User: What surface does this minibinder cover on its target, a STAS/SEC14 domain-containing protein from Cytophagales?

Target: MLYYDKKWCKISYHADIPCIQLDWSGFVTGEKFREACNAALSLLKEKKASKMIANNSQAKLVSLEDQKWMNEEWFPQAYAAGYRTSAVVESENIFNEVAVKNIVNKMENGKFTVQYFHNLERAKEWLKEFKVELV

Starting design: SNREVTASDLEFARKVAEAARERGRDDPEIREELRMVLDELEEREKHGSTPELEAVIRELREVLA

In silico complex, binder last:
Amino acid sequence: MLYYDKKWCKISYHADIPCIQLDWSGFVTGEKFREACNAALSLLKEKKASKMIANNSQAKLVSLEDQKWMNEEWFPQAYAAGYRTSAVVESENIFNEVAVKNIVNKMENGKFTVQYFHNLERAKEWLKEFKVELV
Amino acid sequence: SNREVTASDLEFARKVAEAARERGRDDPEIREELRMVLDELEEREKHGSTPELEAVIRELREVLA
Repeated sequence: MLYYDKKWCKISYHADIPCIQLDWSGFVTGEKFREACNAALSLLKEKKASKMIANNSQAKLVSLEDQKWMNEEWFPQAYAAGYRTSAVVESENIFNEVAVKNIVNKMENGKFTVQYFHNLERAKEWLKEFKVELV
Repeated sequence: SNREVTASDLEFARKVAEAARERGRDDPEIREELRMVLDELEEREKHGSTPELEAVIRELREVLA
């Protein structure tokens, strides 16, 4: 079941992990990018989930404005909703890779756990075994 | 605020320019992504510039030339 279904992003839920999964595709910016992120935030709140998969395998650049918005607006709200752990499936697009690392480098130390993977199945396996620790 | 360009944002932009030089400038998708980064930095330069910001903007312009 897809909770968000657009050309640029699809959002699903894995009850057995549990986690939210975002599948990004292509170069998306501004309103479309933020709409997708906010749909994920709503699902985080609905499911009371703490884990997400960012599947960036088909994703491209994240703009500087959207990177700032994520760090300054989205992640604080996601943290307040209980988000703690991110499994990132890496993109083949180097611009996405460096953009995601710029976002992660600006995260406050100790608030989020982020791990990178080459494929989706490894990300799922890691999240199933991961336990959120008190910080 | 969102007008300030951080050191990490400049490092991000340098890595983007470097990768574009190595991966080819003729790819329309790569050029679109580079144009976005350049436009964002140029907009911020209007509100205050530094030699470091100017250098990165020059690098991106050269790749897109």

Expert: It covers a hydrophobic patch formed by the target's Phe27, Leu61, Leu64, Ile94, Phe95 and Val98, bordered by charged Lys60, Glu65, Lys68 and Lys106. Two binder helices lie across it. All structures and binding effects here come from computation, not from measurement.

User: With the starting design as the current lead, what does serine in place of Glu33 do? This second-helix glutamate touches the target's Phe27, Lys60, Leu61 and Phe95, and hydrogen-bonds to Asn93 and the Leu61 backbone.

Expert: The variant comes out far behind in the prediction. It has no reliable placement on the target, probably because serine is too short to reach those hydrogen-bond partners.

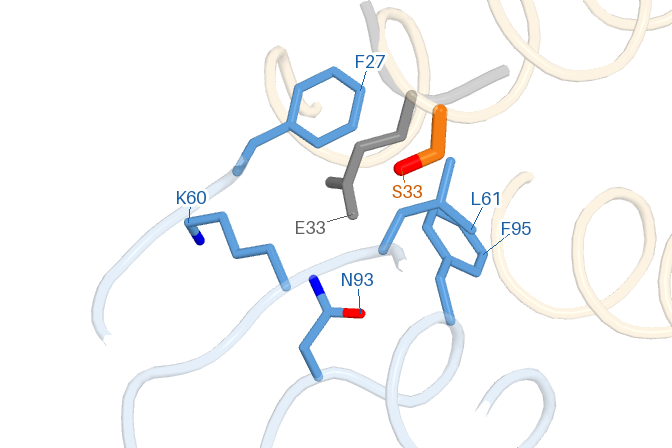
Serine in place of Glu33, overlaid on the earlier pose, with the old side chain gray, the new one orange and target Phe27, Lys60, Leu61, Asn93 and Phe95 blue. Each close-up shows one of several predicted models, with close polar atoms joined by dashes; a bond that most other predictions lack is treated as absent in the text.

User: What about aspartate in place of Arg23, a loop residue that grazes the target's Ile94?

Expert: The predicted effect is strongly negative, and no dependable binding position emerges. So faint a contact hardly explains that. Arginine may instead support the binder's own loop.

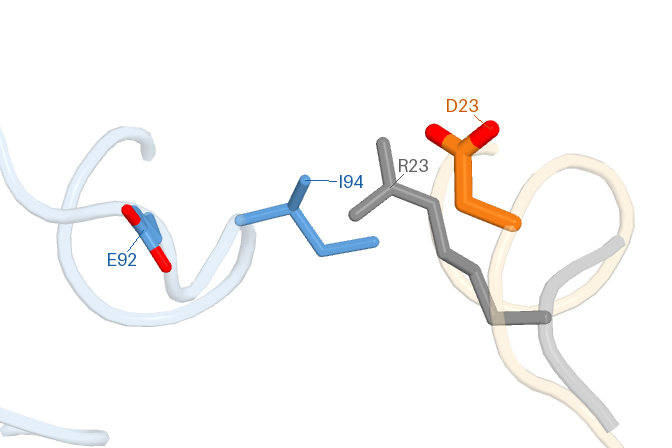
Aspartate in place of Arg23, with target Glu92 and Ile94.

User: On the second helix, Glu32 rests against the target's Phe27. How does tyrosine in place of Glu32 fare?

Expert: It is predicted to bind much worse. Tyrosine still meets Phe27, but the binder's Glu33 loses that ring, and its Met36 loses the target's Leu61 and Ser63. Removing the charged side chain may unsettle how this helix sits.

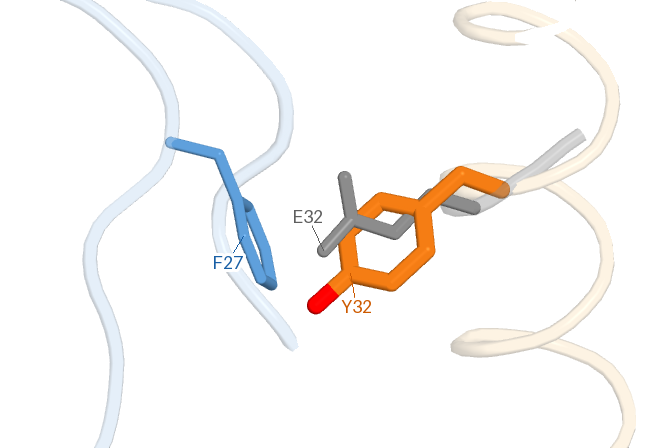
Tyrosine in place of Glu32, with target Phe27.

User: And valine in place of Glu32, beside the same ring?

Expert: That also falls far behind in the prediction, with no convincing bound arrangement. Since large and small replacements both suffer, glutamate's charge or polarity may matter more than its size.

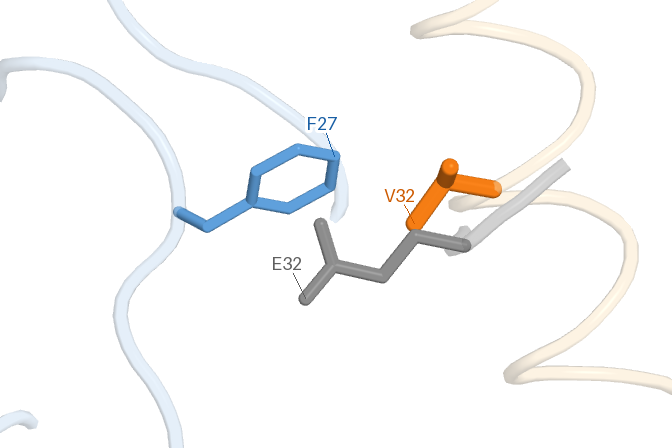
Valine in place of Glu32, with target Phe27.

User: Further along that helix, what about isoleucine in place of Val37, which contacts the target's Leu61?

Expert: This swap is predicted to weaken binding. Isoleucine reaches the target's Leu64 as well as Leu61, but the binder's Glu40 loses its hydrogen bond to target Ser63. The extra bulk may nudge that polar contact out of line.

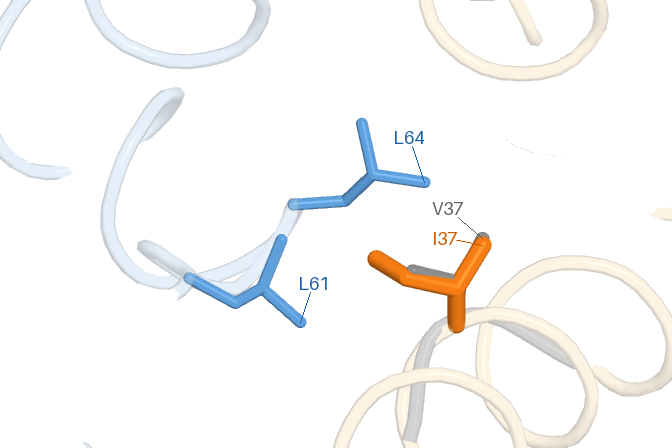
Isoleucine in place of Val37, with target Leu61 and Leu64.

User: What happens with isoleucine in place of Arg23, where the loop brushes the target's Ile94?

Expert: Predicted binding is much worse, and the binder's position becomes uncertain. A hydrophobic replacement does not substitute for arginine any more than an acidic one does, which suggests a role that the target contacts don't reveal.

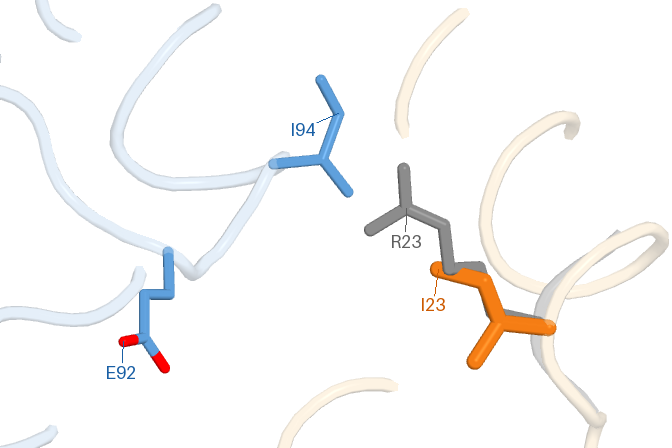
Isoleucine in place of Arg23, overlaid on the earlier pose, with target Glu92 and Ile94.

User: Early in the second helix, Glu29 forms a salt bridge with the target's Lys60. What about tryptophan in place of Glu29?

Expert: The prediction puts it far behind, without a trustworthy bound structure. A bulky neutral ring cannot pair with lysine's charge as a carboxylate does, which is a likely cause.

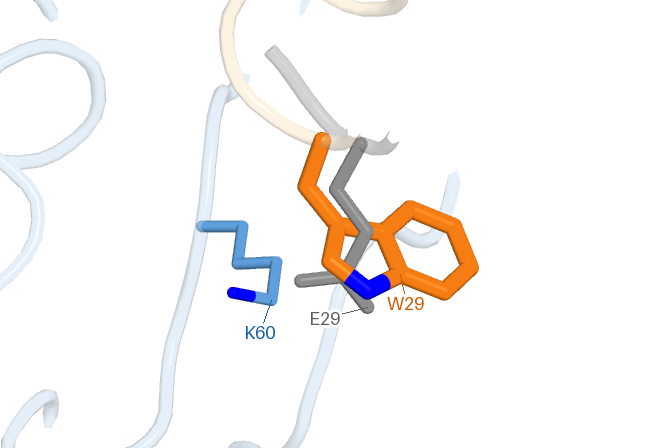
Tryptophan in place of Glu29, overlaid on the earlier pose, with target Lys60.

User: And serine in place of Asn2, in the opening loop, which only skims the target's Lys68?

Expert: Predicted binding is essentially unchanged. Serine makes similarly faint contact with Lys68, so neither side chain seems to contribute much. The starting design remains the current lead.

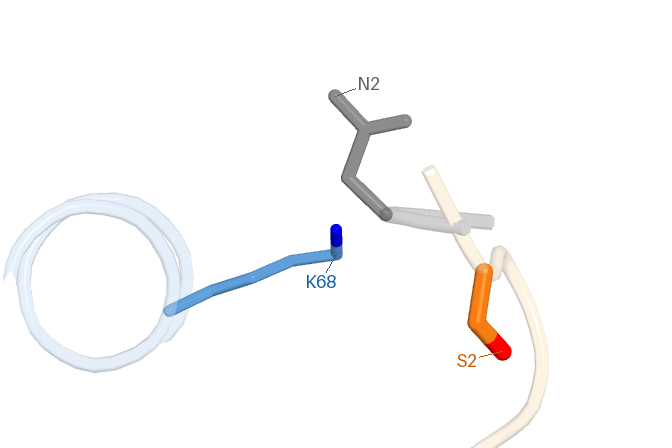
Serine in place of Asn2, with target Lys68.

User: Leu41, on the second helix, sits against the target's Leu64. What does isoleucine in place of Leu41 do?

Expert: It is predicted to weaken binding greatly. The Leu64 contact survives, and binder Ala20 now meets target Phe95. However, binder Asp9 loses its hydrogen bond to target Asn102, while binder Phe12 and Glu32 lose target Leu61 and Phe27, respectively. Branching closer to the backbone may shift how the helices fit together.

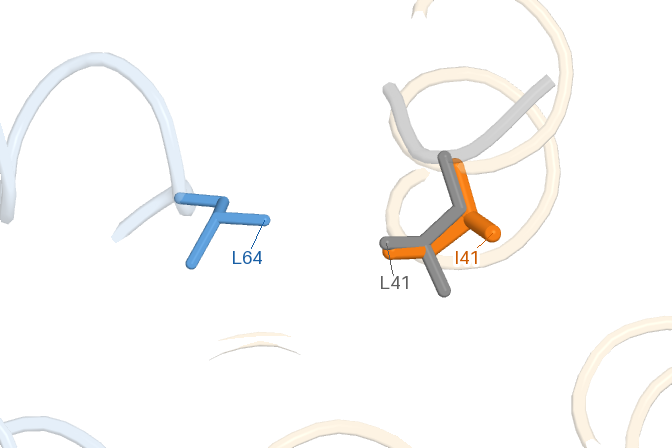
Isoleucine in place of Leu41, with target Leu64.

User: What about methionine in place of Arg44? This second-helix arginine lies against the target's Lys68, another positive charge.

Expert: This variant comes out ahead in the prediction and becomes the current lead. Methionine contacts the target's Leu64, plausibly trading repulsion for hydrophobic packing. The binder's Arg3 now lies against target Lys68, and its Ser8 against Lys106. Meanwhile, binder Asp9 gives up its hydrogen bond to Asn102 and salt bridge to Lys106, and binder Glu32 loosens from Phe27.

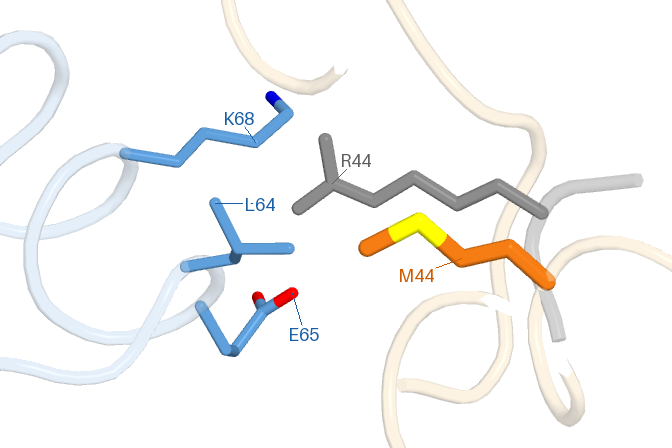
Methionine in place of Arg44, with target Leu64, Glu65 and Lys68.

User: With Met44 carried forward, Asp9 on the first helix touches the target's Leu64. How does arginine in place of Asp9 fare?

Expert: The predicted effect is sharply negative, leaving no well-defined complex. The swap probably brings a long, positive side chain too near the target's Lys68 and Lys106, aspartate's partners in the starting design.

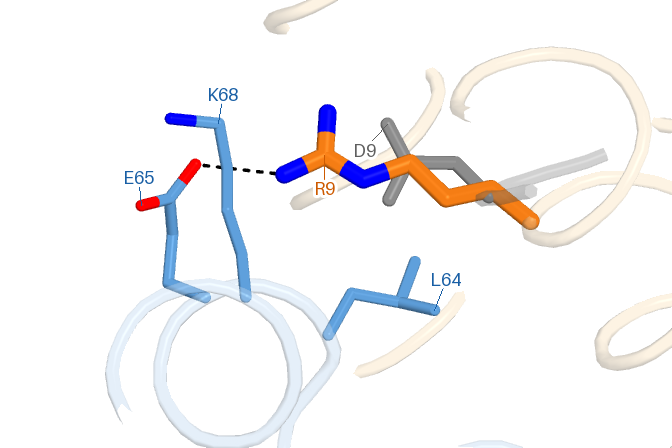
Arginine in place of Asp9, with target Leu64, Glu65 and Lys68.

User: And aspartate in place of Arg3? That loop arginine forms a salt bridge with the target's Glu65 but also touches its like-charged Lys68.

Expert: The variant is predicted to bind far worse. Asp3 makes no lasting target contact. Binder Asp9 regains salt bridges to target Lys68 and Lys106, while binder Val16 loses target Val98. The link to Glu65 seems to be worth more than relief from the nearby positive charge.

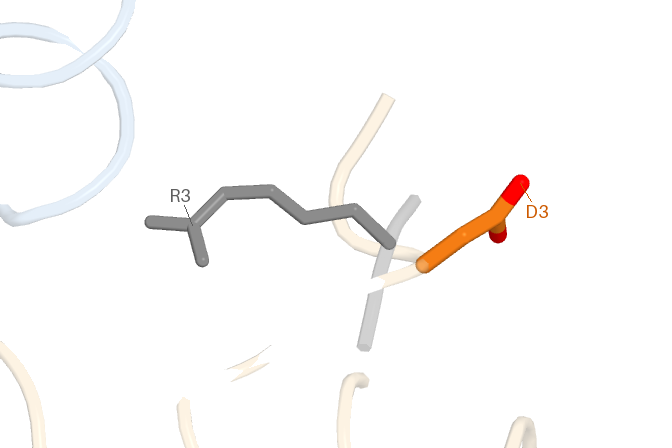
Aspartate in place of Arg3, with the old binder overlaid on the new pose and no target residue near enough to draw.

User: Midway along the second helix, Met36 touches the target's Phe27 and Leu61. What does tyrosine in place of Met36 do?

Expert: It is predicted to strengthen binding, so the current lead now carries Tyr36 and Met44. Tyrosine lies against the target's Phe27, Thr29 and Ser63 and hydrogen-bonds to Thr29. A ring tipped with a hydroxyl likely suits this partly aromatic, partly polar edge. Binder Ser1 and Glu33 also gain contact with target Glu65 and Phe27, respectively, though binder Val16 loses Val98.

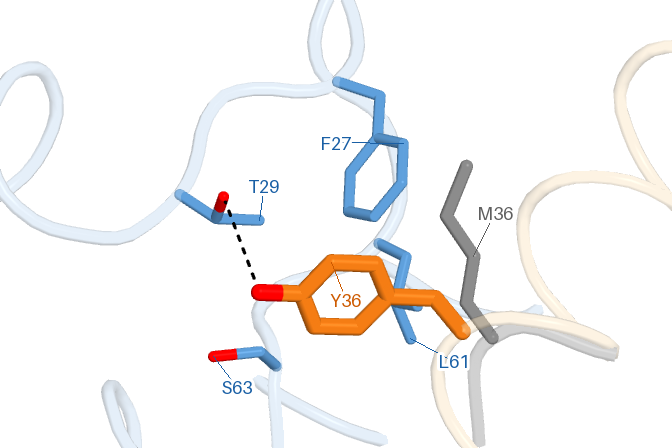
Tyrosine in place of Met36, with target Phe27, Thr29, Leu61 and Ser63.

User: What about isoleucine in place of Glu32, which now only brushes the target's Phe27?

Expert: It lands far behind the current lead in the prediction. Isoleucine holds no steady contact, and binder Ser1 and Arg3 lose contacts with target Glu65. Binder Glu4 and Asp9 gain polar links to target Lys68, but binder Glu40 ends up near the like-charged Glu65. As with tyrosine and valine, losing the charge may act indirectly, since glutamate's own contact explains little.

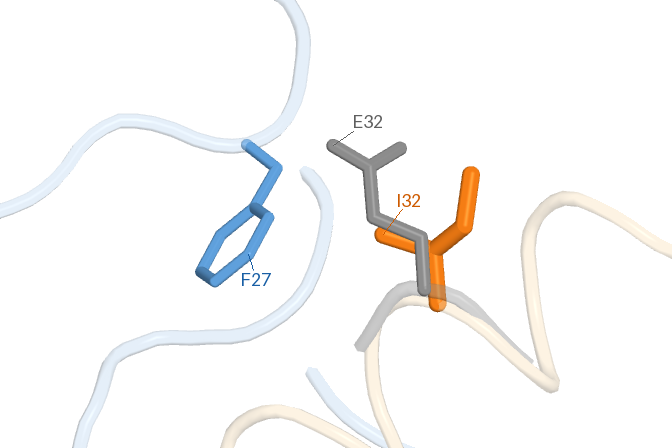
Isoleucine in place of Glu32, with target Phe27.

User: On the first helix, Phe12 nestles among the target's Leu61, Leu64, Gln67, Val98 and Ala99. What happens with lysine in place of Phe12?

Expert: Binding is predicted to weaken severely, and the binder finds no clear resting place. Lysine presumably fills this mostly hydrophobic pocket poorly, and burying its charge would be costly.

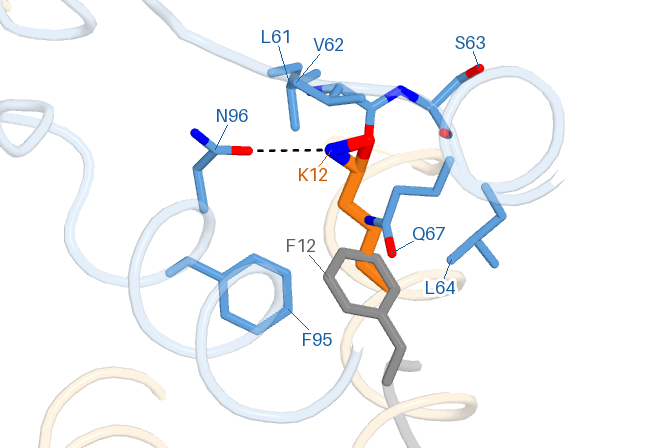
Lysine in place of Phe12, with target residues including Leu61, Leu64, Gln67 and Phe95.

User: And glutamine in place of Glu40? This second-helix glutamate touches the target's Ser63 and Leu64 and hydrogen-bonds to the backbone of Leu64 and Glu65.

Expert: The predicted effect is heavily negative. Glutamine keeps no stable target contact. Binder Tyr36 exchanges target Thr29 for Leu61 in its packing, and binder Glu33 loses Phe27. Backbone NH groups at the start of a helix favor a negative charge, so a neutral amide probably caps this target helix less well.

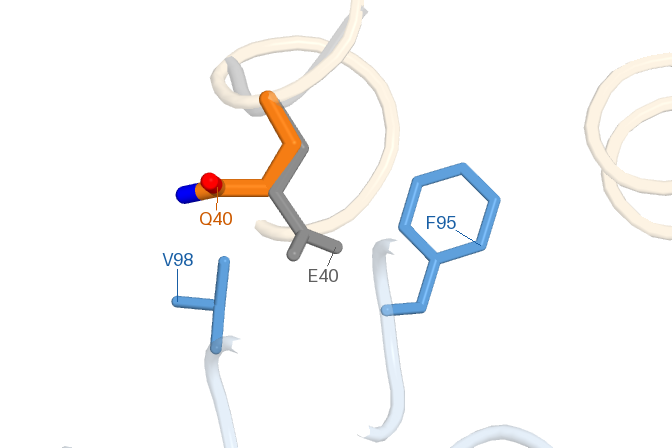
Glutamine in place of Glu40, with the old binder overlaid on the new pose and target Phe95 and Val98 drawn.

User: What about threonine in place of Glu33? In the current lead, the glutamate touches the target's Phe27, Leu61 and Phe95, still hydrogen-bonding to Asn93 and the Leu61 backbone.

Expert: This variant is predicted to bind much worse, and its placement is unresolved. Like serine, threonine apparently lacks the reach and the carboxylate that those bonds need.

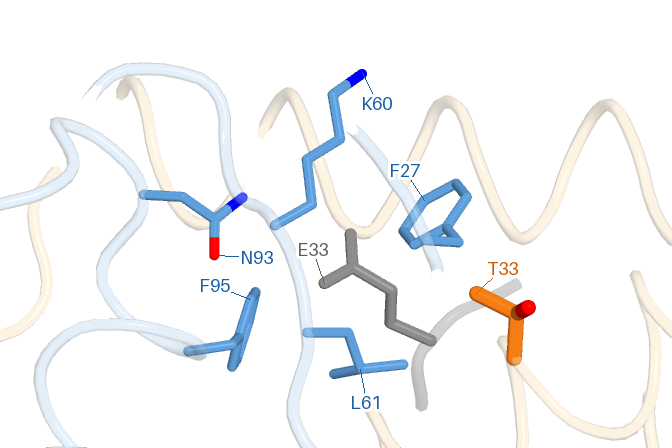
Threonine in place of Glu33, with target Phe27, Lys60, Leu61, Asn93 and Phe95.

User: Which design is best overall?

Expert: The one with methionine in place of Arg44 and tyrosine in place of Met36. It comes out far ahead of the start in the prediction, with a confidently modelled interface.

Final design: SNREVTASDLEFARKVAEAARERGRDDPEIREELRYVLDELEEMEKHGSTPELEAVIRELREVLA

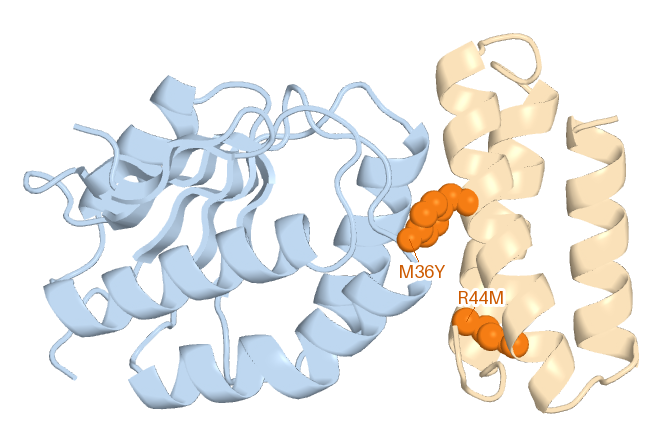
The whole final complex, with the target pale blue, the binder pale orange and the changed side chains, Tyr36 and Met44, as orange spheres.

User: What does this target want from a binder?

Expert: The predictions favor a hydrophobic center held by precisely placed glutamates. On the binder, aromatic Phe12 fills the pocket around target Leu61, Leu64 and Val98, while binder Val37 and Leu41 cover those leucines. Binder Val16, Ile30 and Leu34 meet target Phe95, though no swap tests them. The binder's Glu33 and Glu40 supply long acidic side chains that reach the target's backbone.

Around the edge, the predictions favor tyrosine at binder position 36, beside target Phe27 and Thr29, and nonpolar methionine at 44, beside Leu64. They also favor complementary charges, with binder Glu29 facing target Lys60 and binder Arg3 facing Glu65.

In the binder, they argue against shortening Glu33, neutralizing Glu40, putting a positive charge at 9 or 12, or using isoleucine at 37 or 41. They also favor keeping Arg23 and Glu32, where target contact is light but every replacement tried carries a large predicted cost.